Antibody mutations against a LuxR family transcriptional regulator

The target was a LuxR family transcriptional regulator from Synechococcales: MPTSDLSPAELSVVRLLLEGLSNKAIAQRRVLSIRTVETHISHALGKTGCRSRLELMLWMLARERHQRPEPAGTLPSLPA

The starting antibody Fv, numbered sequentially along each chain, was: VH: QITLKESGPTLVKPTQTLTLTCTVSGFSVSDYKVHWIRQPPGKALEWLGVILHEGIIIYNAAFMSRLTITKDNSKNQVVLTMNNMDPVDTATYYCARSPDGSFYFDYWGQGTLVTVSS VL: DIQMTQSPSSLSASVGDRVTITCKASQDIADYLAWYQQKPGKAPKLLIYDASKRYTGVPDRFSGSGYGTDFTFTISSLQPEDIATYFCQQTLLFSNTFGQGTKLEIK

Backbone model:
């Protein structure tokens, strides 16, 4: 499962993308620098093969719904 | 003062649909996430799901085929609908809030016991 | 899913005793763990979040520790009002998972 590739620190940031928080808001909530948040997102993009913040959000959503994440470049529709 | 209150039927027949409403006061459902959790008599808590911003919903996989969660920001309400009820679904149903960005539950409703029987 | 295994399932102790309850996660959850107290017929009450942080208004006798997979909840000096069931919860992922609980009784 992709969970074995993301660290708890990376997961804790990536899950907050689903809540619609900006990098600044994530940094404030996690008591991290914005640069550190950017680094976690960048590492998560590399590990998952996602190419954008939106792709990473959709990857995390699929994971939380116990769906197999789609390969990078294929985006499922957001639910209504 | 922060409160959550579950309302809806306390007795449901097998195969029927359960609808529960969580009405909150002292905070806005647009600012905090409201979750549904249940507890069968004498058993552990089971997290059911949460509705996030703009209609994103995360369900516990064991229940996702039967659950719908909606919210109404103007009424400060979150609604749980659970289809095809069975006697094993007899439990106390809670709504609880989590602070923005967190998944622990700082305030809980009092709970409502829902009994599913013929 | 992350499984939370709690021990012991029940515990009997005297007023003034130090009580320790443990919780083990099936995978690394860092410090994303909460502890709750639940009295009969009542909703759970949050005591500890982020493994070790005491929630507002929670007495100093309640504490938590741990990181990764192994977590400990401690009552330093048991009081009569602490009769309850105690639960852990992993708080890393949205699919929240609770421990099965520890029923605490006073001798």
């Amino acid at each position: 499962m992709p969970t074995s590739d993301l660290s708890p620190a990376e997961l804790s940031v990536v899950r907050l993308l689903l809540e619609g928080l900006s990098n600044k808001a994530i940094a404030q909530r996690r008591v991290l620098s914005i640069r550190t948040v950017e680094t976690h997102i960048s590492h998560a993009l590399g590990k998952t093969g996602c190419r954008s913040r939106l792709e990473l959000m959709l990857w995390m959503l699929a994971r939380e719904r116990h769906q197999r994440p789609e390969p990078a470049g294929t985006l499922p529709s957001l639910p209504a | 003062q922060i409160t959550l209150k579950e309302s809806g039927p306390t007795l449901v027949k097998p195969t029927q649909t359960l609808t529960l409403t969580c009405t909150v006061s002292g905070f806005s459902v647009s600012d905090y996430k409201v979750h549904w959790i249940r507890q069968p008599p004498g058993k552990a808590l089971e997290w059911l799901g949460v509705i996030l911003h703009e209609g994103i919903i995360i369900y516990n996989a064991a229940f996702m085929s039967r659950l719908t969660i909606t919210k109404d920001n103007s009424k400060n309400q979150v609604v749980l609908t659970m289809n095809n009820m069975d006697p094993v679904d007899t439990a106390t149903y809670y709504c609880a809030r989590s602070p923005d960005g967190s998944f622990y539950f700082d305030y809980w409703g009092q709970g409502t016991l829902v009994t599913v029987s013929s | 899913d992350i499984q939370m295994t709690q021990s012991p399932s029940s515990l009997s102790a005297s007023v003034g005793d130090r009580v320790t309850i443990t919780c083990k996660a099936s995978q690394d959850i860092a410090d994303y763990l909460a502890w709750y107290q639940q009295k009969p017929g009542k909703a759970p009450k949050l005591l500890i979040y982020d493994a070790s942080k005491r929630y507002t208004g929670v007495p100093d006798r309640f504490s938590g520790s741990g990181y990764g997979t192994d977590f400990t909840f401690t009552i330093s000096s048991l009081q009569p009002e602490d009769i309850a069931t105690y639960f852990c919860q992993q708080t890393l992922l949205f699919s929240n998972t609770f421990g099965q609980g520890t029923k605490l009784e006073i001798k």

All structures and binding outcomes here were predictions, with no measurements behind them.

The first mutant, VH G101N/VL L93R, was predicted to be strongly deleterious. In the starting design, VH Gly101 made a backbone hydrogen bond to target Glu19, and VL Leu93 rested against target Leu11. The mutant could not be placed reliably on the target, so neither mutation could be singled out, and the start remained the incumbent.

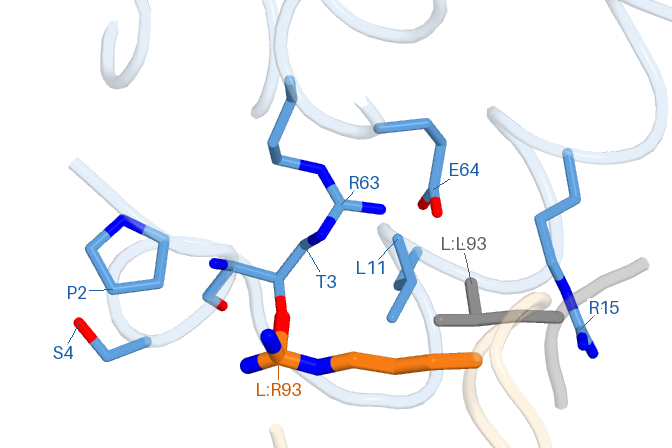
VL L93R, with the old side chain gray, the new one orange, and target residues including Leu11, Arg63 and Glu64 blue. Only one of the repeated predictions is pictured each time, with dashes for its possible hydrogen bonds; a bond that most other predictions lack is treated as absent in the text.

VH L52Y/VL L93Y was expected to leave affinity unchanged. VH Tyr52 kept the leucine's contact with target Leu18 and added Glu19, while VL Tyr93 still lay against target Leu11. The pose shifted, perhaps to accommodate the larger rings.

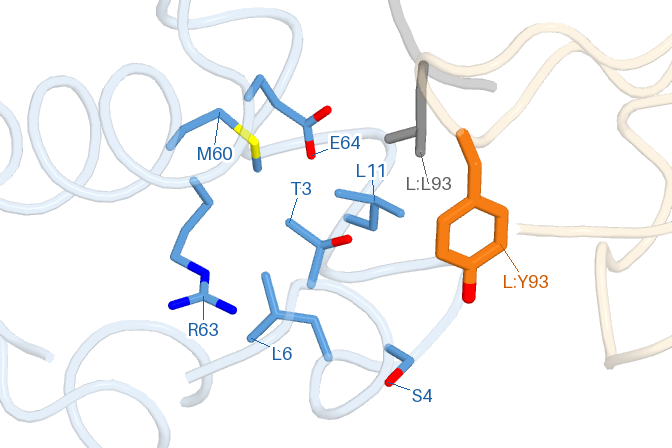
VL L93Y beside target Leu11, Met60 and Glu64.

For VH H53Y/VL F94G, the prediction was a large loss of affinity. VH His53 had only grazed target Glu19, but VL Phe94 had packed against target Arg15, Leu18 and Glu64, with a backbone hydrogen bond to the last. Removing that ring was a plausible cause, although the mutations came together and no dependable complex emerged.

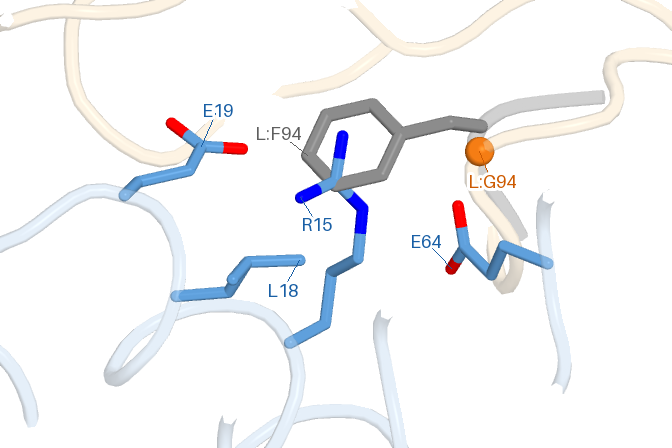
VL F94G among target Arg15, Leu18, Glu19 and Glu64.

VH E54N/F103N was expected to enhance affinity greatly, and it became the incumbent. VH Glu54 had lacked a steady partner, whereas the neutral asparagine hydrogen-bonded to the backbone of target Leu18. VH Asn103 largely gave up the phenylalanine's packing against target Arg15, and VL Thr91 lost its backbone bond to that arginine. Meanwhile, VH Leu52 and Ile58 gained contacts with target Glu19 and Leu61, respectively. The new hydrogen bond, and less negative charge near target Glu19, may have helped, but neither mutation was tested alone.

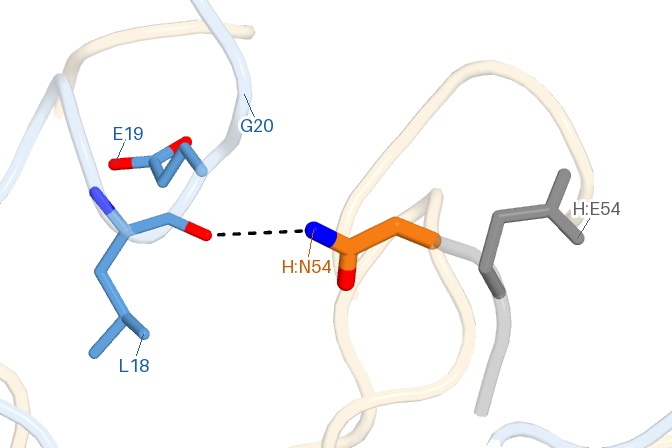
VH E54N beside target Leu18, Glu19 and Gly20.

On that background, VH L52R was predicted to be highly deleterious. The leucine had packed against target Glu19, so an arginine might have offered a salt bridge. Instead, no credible binding mode was found, suggesting that a site able to accept leucine or tyrosine could not accommodate a long, charged side chain.

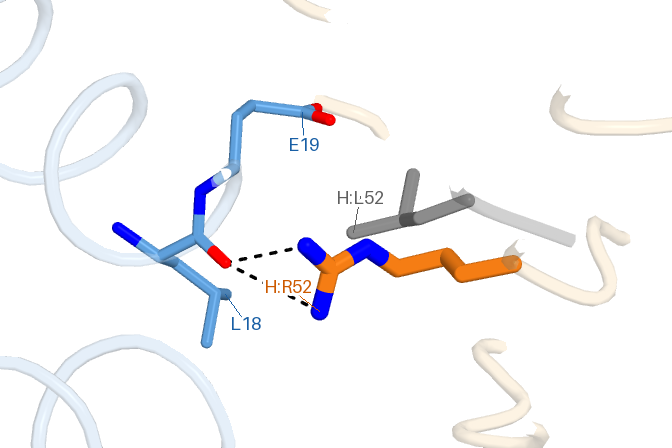
VH L52R near target Leu18 and Glu19.

VH N54R/VL D28G was expected to reduce affinity. VH Arg54 found no stable partner, and target Leu18 lost both the asparagine's hydrogen bond and its contact with VH Ile56. VL Gly28 scarcely reached target Pro8, where the aspartate had packed. Either side could have contributed.

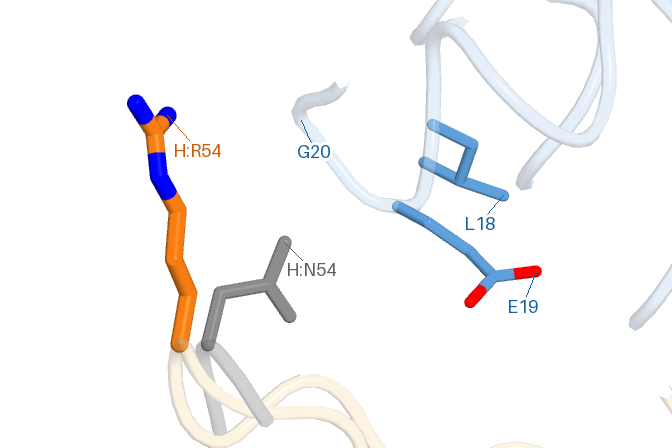
VH N54R with target Leu18, Glu19 and Gly20.

The prediction for VL T91I/F94W was neutral. VL position 91 stayed marginal to target Arg15. The larger VL Trp94 added packing against target Leu18 and Met60 and a hydrogen bond to Glu19, but lost the backbone bond to Glu64. Elsewhere, VH gained contacts with target Gln67 and Arg68 while losing others, including its salt bridge to Arg29. Gains and losses apparently cancelled.

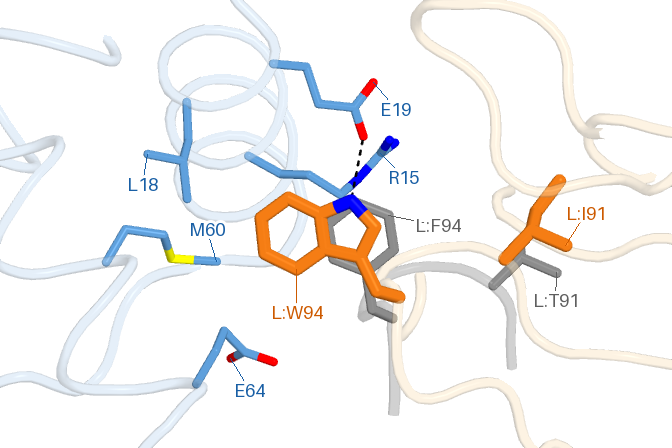
VL T91I/F94W with target Arg15, Leu18, Glu19, Met60 and Glu64.

VH Y59R made little difference to expected affinity. The tyrosine had just brushed target Glu64, and the arginine sat near the similarly charged target Arg65. New contacts from VH Met64 and Gly101 may have offset that repulsion and the packing lost by VH Ile56 and Ile58.

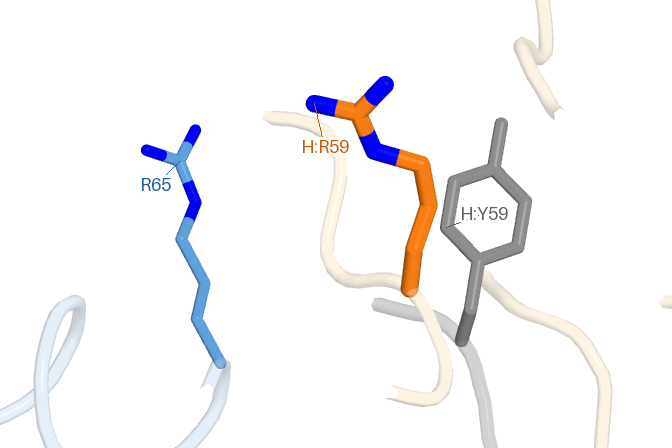
VH Y59R next to target Arg65.

VH G55V/VL L92Y was expected to reduce affinity sharply. VH Gly55 had hardly met the target, whereas VL Leu92 had nestled against target Pro8, Leu11 and Ser12 and made a backbone hydrogen bond to Arg15. Tyrosine may have been too bulky there, but without a trustworthy pose, the valine could not be excluded as a cause.

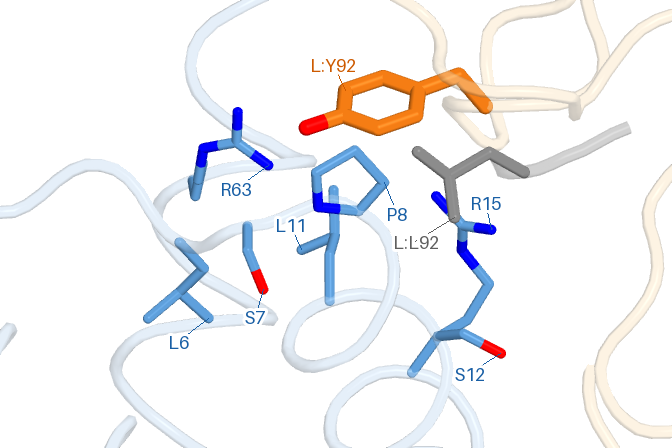
VL L92Y among target Pro8, Leu11, Ser12 and Arg15.

VH G55M was predicted to be neutral. The glycine's faint contact with target Pro79 gave way to a methionine with no consistent partner, and packing elsewhere rearranged a little. Glycine was therefore apparently not essential at this position.

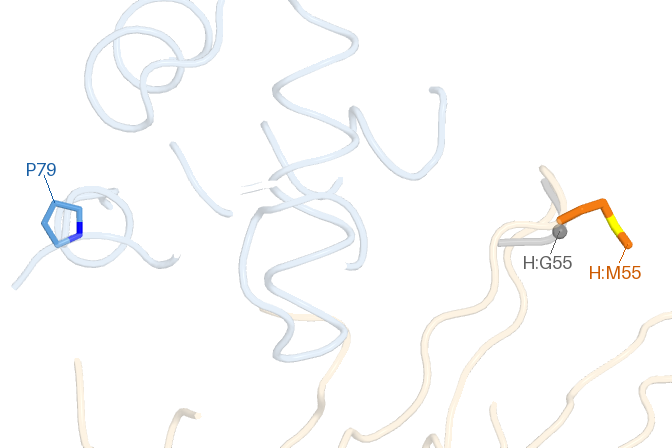
VH G55M with target Pro79.

With VL Y32D, expected affinity held steady. The tyrosine had packed against and hydrogen-bonded to target Ser12 and Arg30. Aspartate replaced all of that with a salt bridge to target Arg30, seemingly an even trade of surface contact for charge pairing.

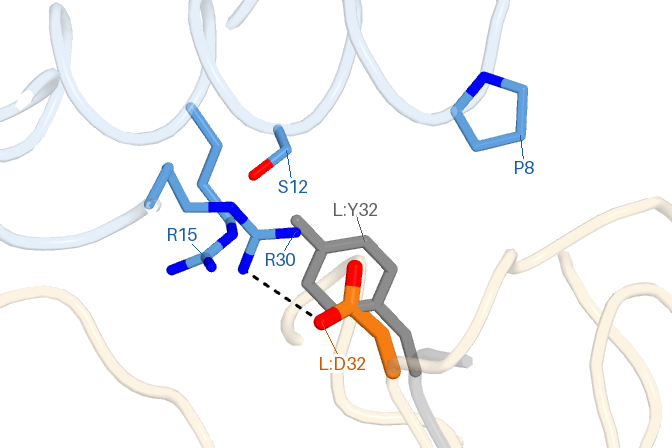
VL Y32D facing target Ser12 and Arg30.

VL L93V came out neutral in the prediction. Leucine had lain against target Leu11 and Glu64, while the shorter valine only skimmed target Arg15, Met60 and Glu64. That packing seemed to contribute little, consistent with the earlier tolerance of tyrosine.

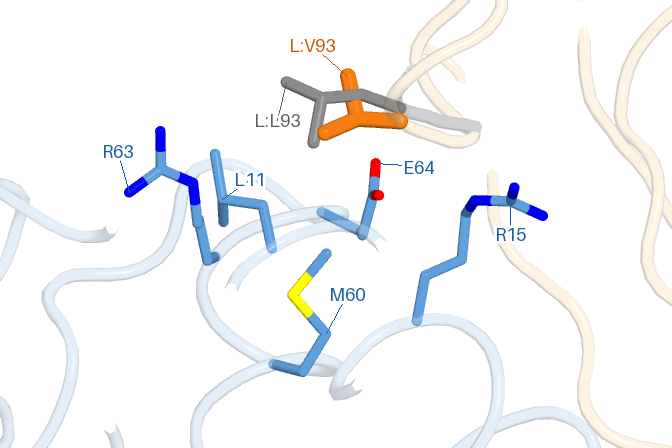
VL L93V amid target Leu11, Arg15, Met60 and Glu64.

VH D100E/G101R was predicted to be severely deleterious. VH Asp100 had formed a salt bridge with target Arg29, close to the acidic Glu19, and VH Gly101 had sat lightly against target Arg15, Leu16 and Glu19. Enlarging both neighbours may have crowded the loop, but the complex was too uncertain to show how.

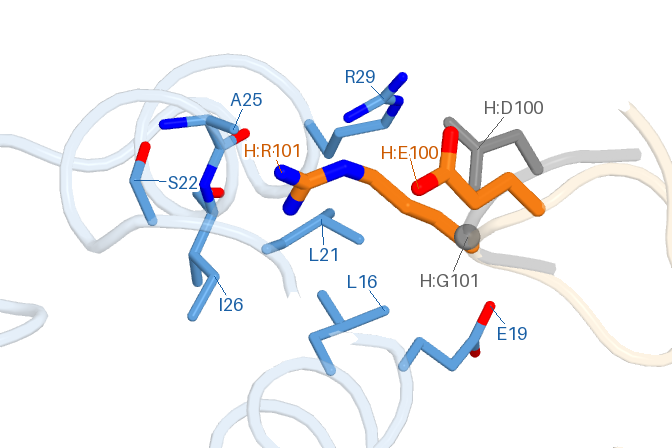
VH D100E/G101R, overlaid on the incumbent's pose, near target Leu16, Glu19 and Arg29.

VH I56D lowered the expected affinity. Isoleucine had covered target Leu18, whereas aspartate made no lasting contact. The hydrogen bond from VH Asn54 also disappeared, as did packing between VH Ile58 and target Glu64. A charge probably suited this hydrophobic spot poorly and unsettled its neighbours.

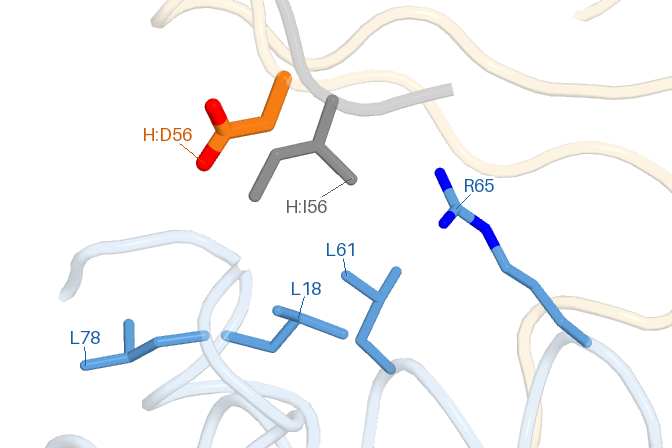
VH I56D near target Leu18, Leu61 and Arg65.

For VL Y32L/F94V, no appreciable change in affinity was expected. VL Leu32 kept only the packing against target Arg30, and VL Val94 kept only the packing and backbone bond with target Glu64. Other contacts were lost too, but a salt bridge from VL Asp31 to target Arg30 and a restored backbone bond from VL Thr91 to target Arg15 may have helped compensate.

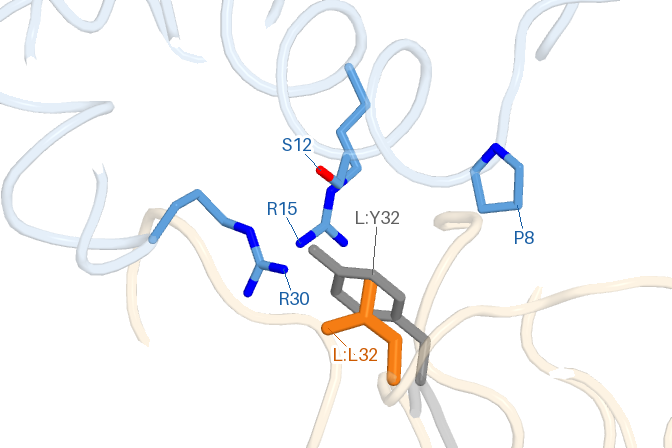
VL Y32L beside target Ser12 and Arg30.

VH N54D/VL I29Q was predicted to be strongly deleterious, and it yielded no convincing complex. Aspartate lacked the amide donor with which VH Asn54 had presumably bonded to the backbone of target Leu18. VL Ile29 had made little contact with target Pro8, but a polar replacement might have disturbed its own loop, so the cause remained unresolved.

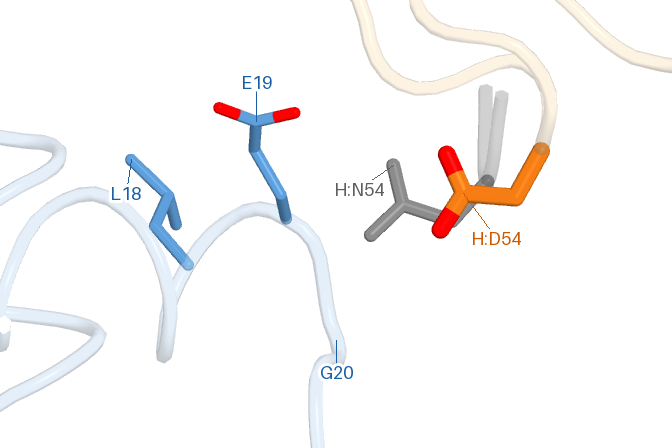
VH N54D, superimposed on the incumbent's pose, with target Leu18, Glu19 and Gly20.

VH G101R/N103E was expected to reduce affinity. Both positions had touched the target only lightly. Now VH Arg101 made a backbone hydrogen bond to target Arg15, and VH Glu103 formed a salt bridge with it. However, the new glutamate also approached target Glu19, and VH Ile58 lost contact with target Leu61. Those costs may have outweighed the added bonds.

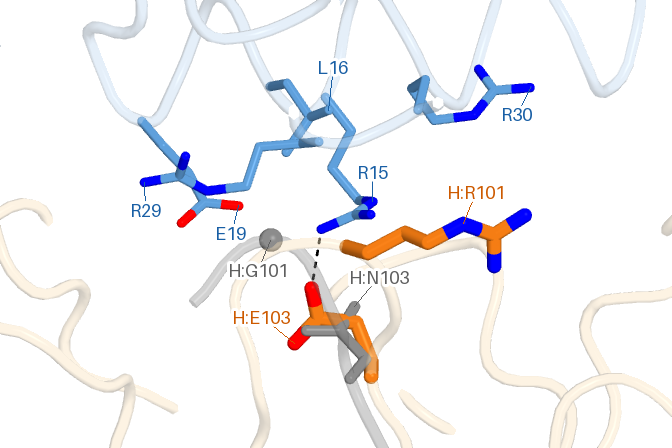
VH G101R/N103E with target Arg15, Leu16 and Glu19.

VH D100V was predicted to be beneficial and became the incumbent. Aspartate had paired with target Arg29 at the price of lying near target Glu19. Valine gave up the salt bridge but engaged the same arginine through a backbone hydrogen bond, while VH Leu52 lost its packing against target Glu19. Relief of charge repulsion was a likely reason for the gain.

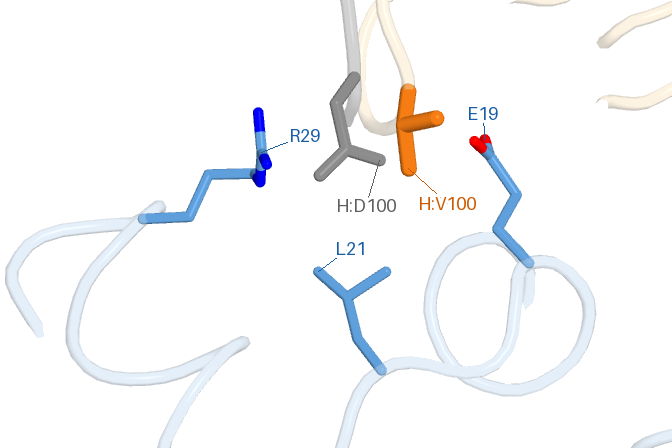
VH D100V near target Glu19, Leu21 and Arg29.

The best design overall carried VH E54N/D100V/F103N with VL unchanged. It was expected to have far higher affinity than the start, although its modelled interface was only moderately confident. Its sequence was: VH: QITLKESGPTLVKPTQTLTLTCTVSGFSVSDYKVHWIRQPPGKALEWLGVILHNGIIIYNAAFMSRLTITKDNSKNQVVLTMNNMDPVDTATYYCARSPVGSNYFDYWGQGTLVTVSS VL: DIQMTQSPSSLSASVGDRVTITCKASQDIADYLAWYQQKPGKAPKLLIYDASKRYTGVPDRFSGSGYGTDFTFTISSLQPEDIATYFCQQTLLFSNTFGQGTKLEIK

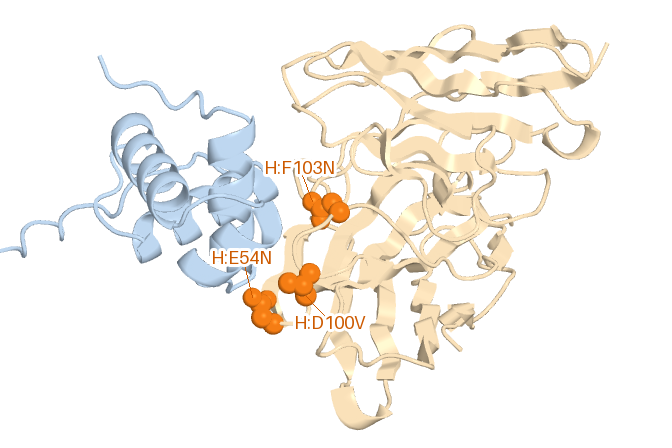
The whole final complex, with the target pale blue, the binder pale orange, and the side chains of VH E54N/D100V/F103N as orange spheres.

Taken together, the predictions favored uncharged residues at three positions facing target Arg15, Leu18, Glu19 and Arg29: asparagine at VH 54 to bond to the backbone, valine at VH 100, and asparagine at VH 103, whose own contribution was never isolated. They also favored a hydrophobic VH Ile56 against target Leu18. In the final model, VH Lys33 supplied a salt bridge to target Glu19, VH His53 bonded to that glutamate's backbone, and VH Ile58 packed against target Leu61 and Glu64.

On VL, the predictions favored keeping Leu92 against target Pro8, Leu11 and Ser12, and a hydrophobic residue at VL 94 against target Glu64, where phenylalanine, tryptophan and valine all appeared in comparable designs. VL 32, VL 93 and VH 59 tolerated change without predicted benefit. The clearest things to avoid were arginine at VH 52, aspartate at VH 56 and acidic side chains near target Glu19. Paired mutations also cast doubt on arginine at VH 54, larger residues at VH 101, tyrosine at VL 92 and glycine at VL 94.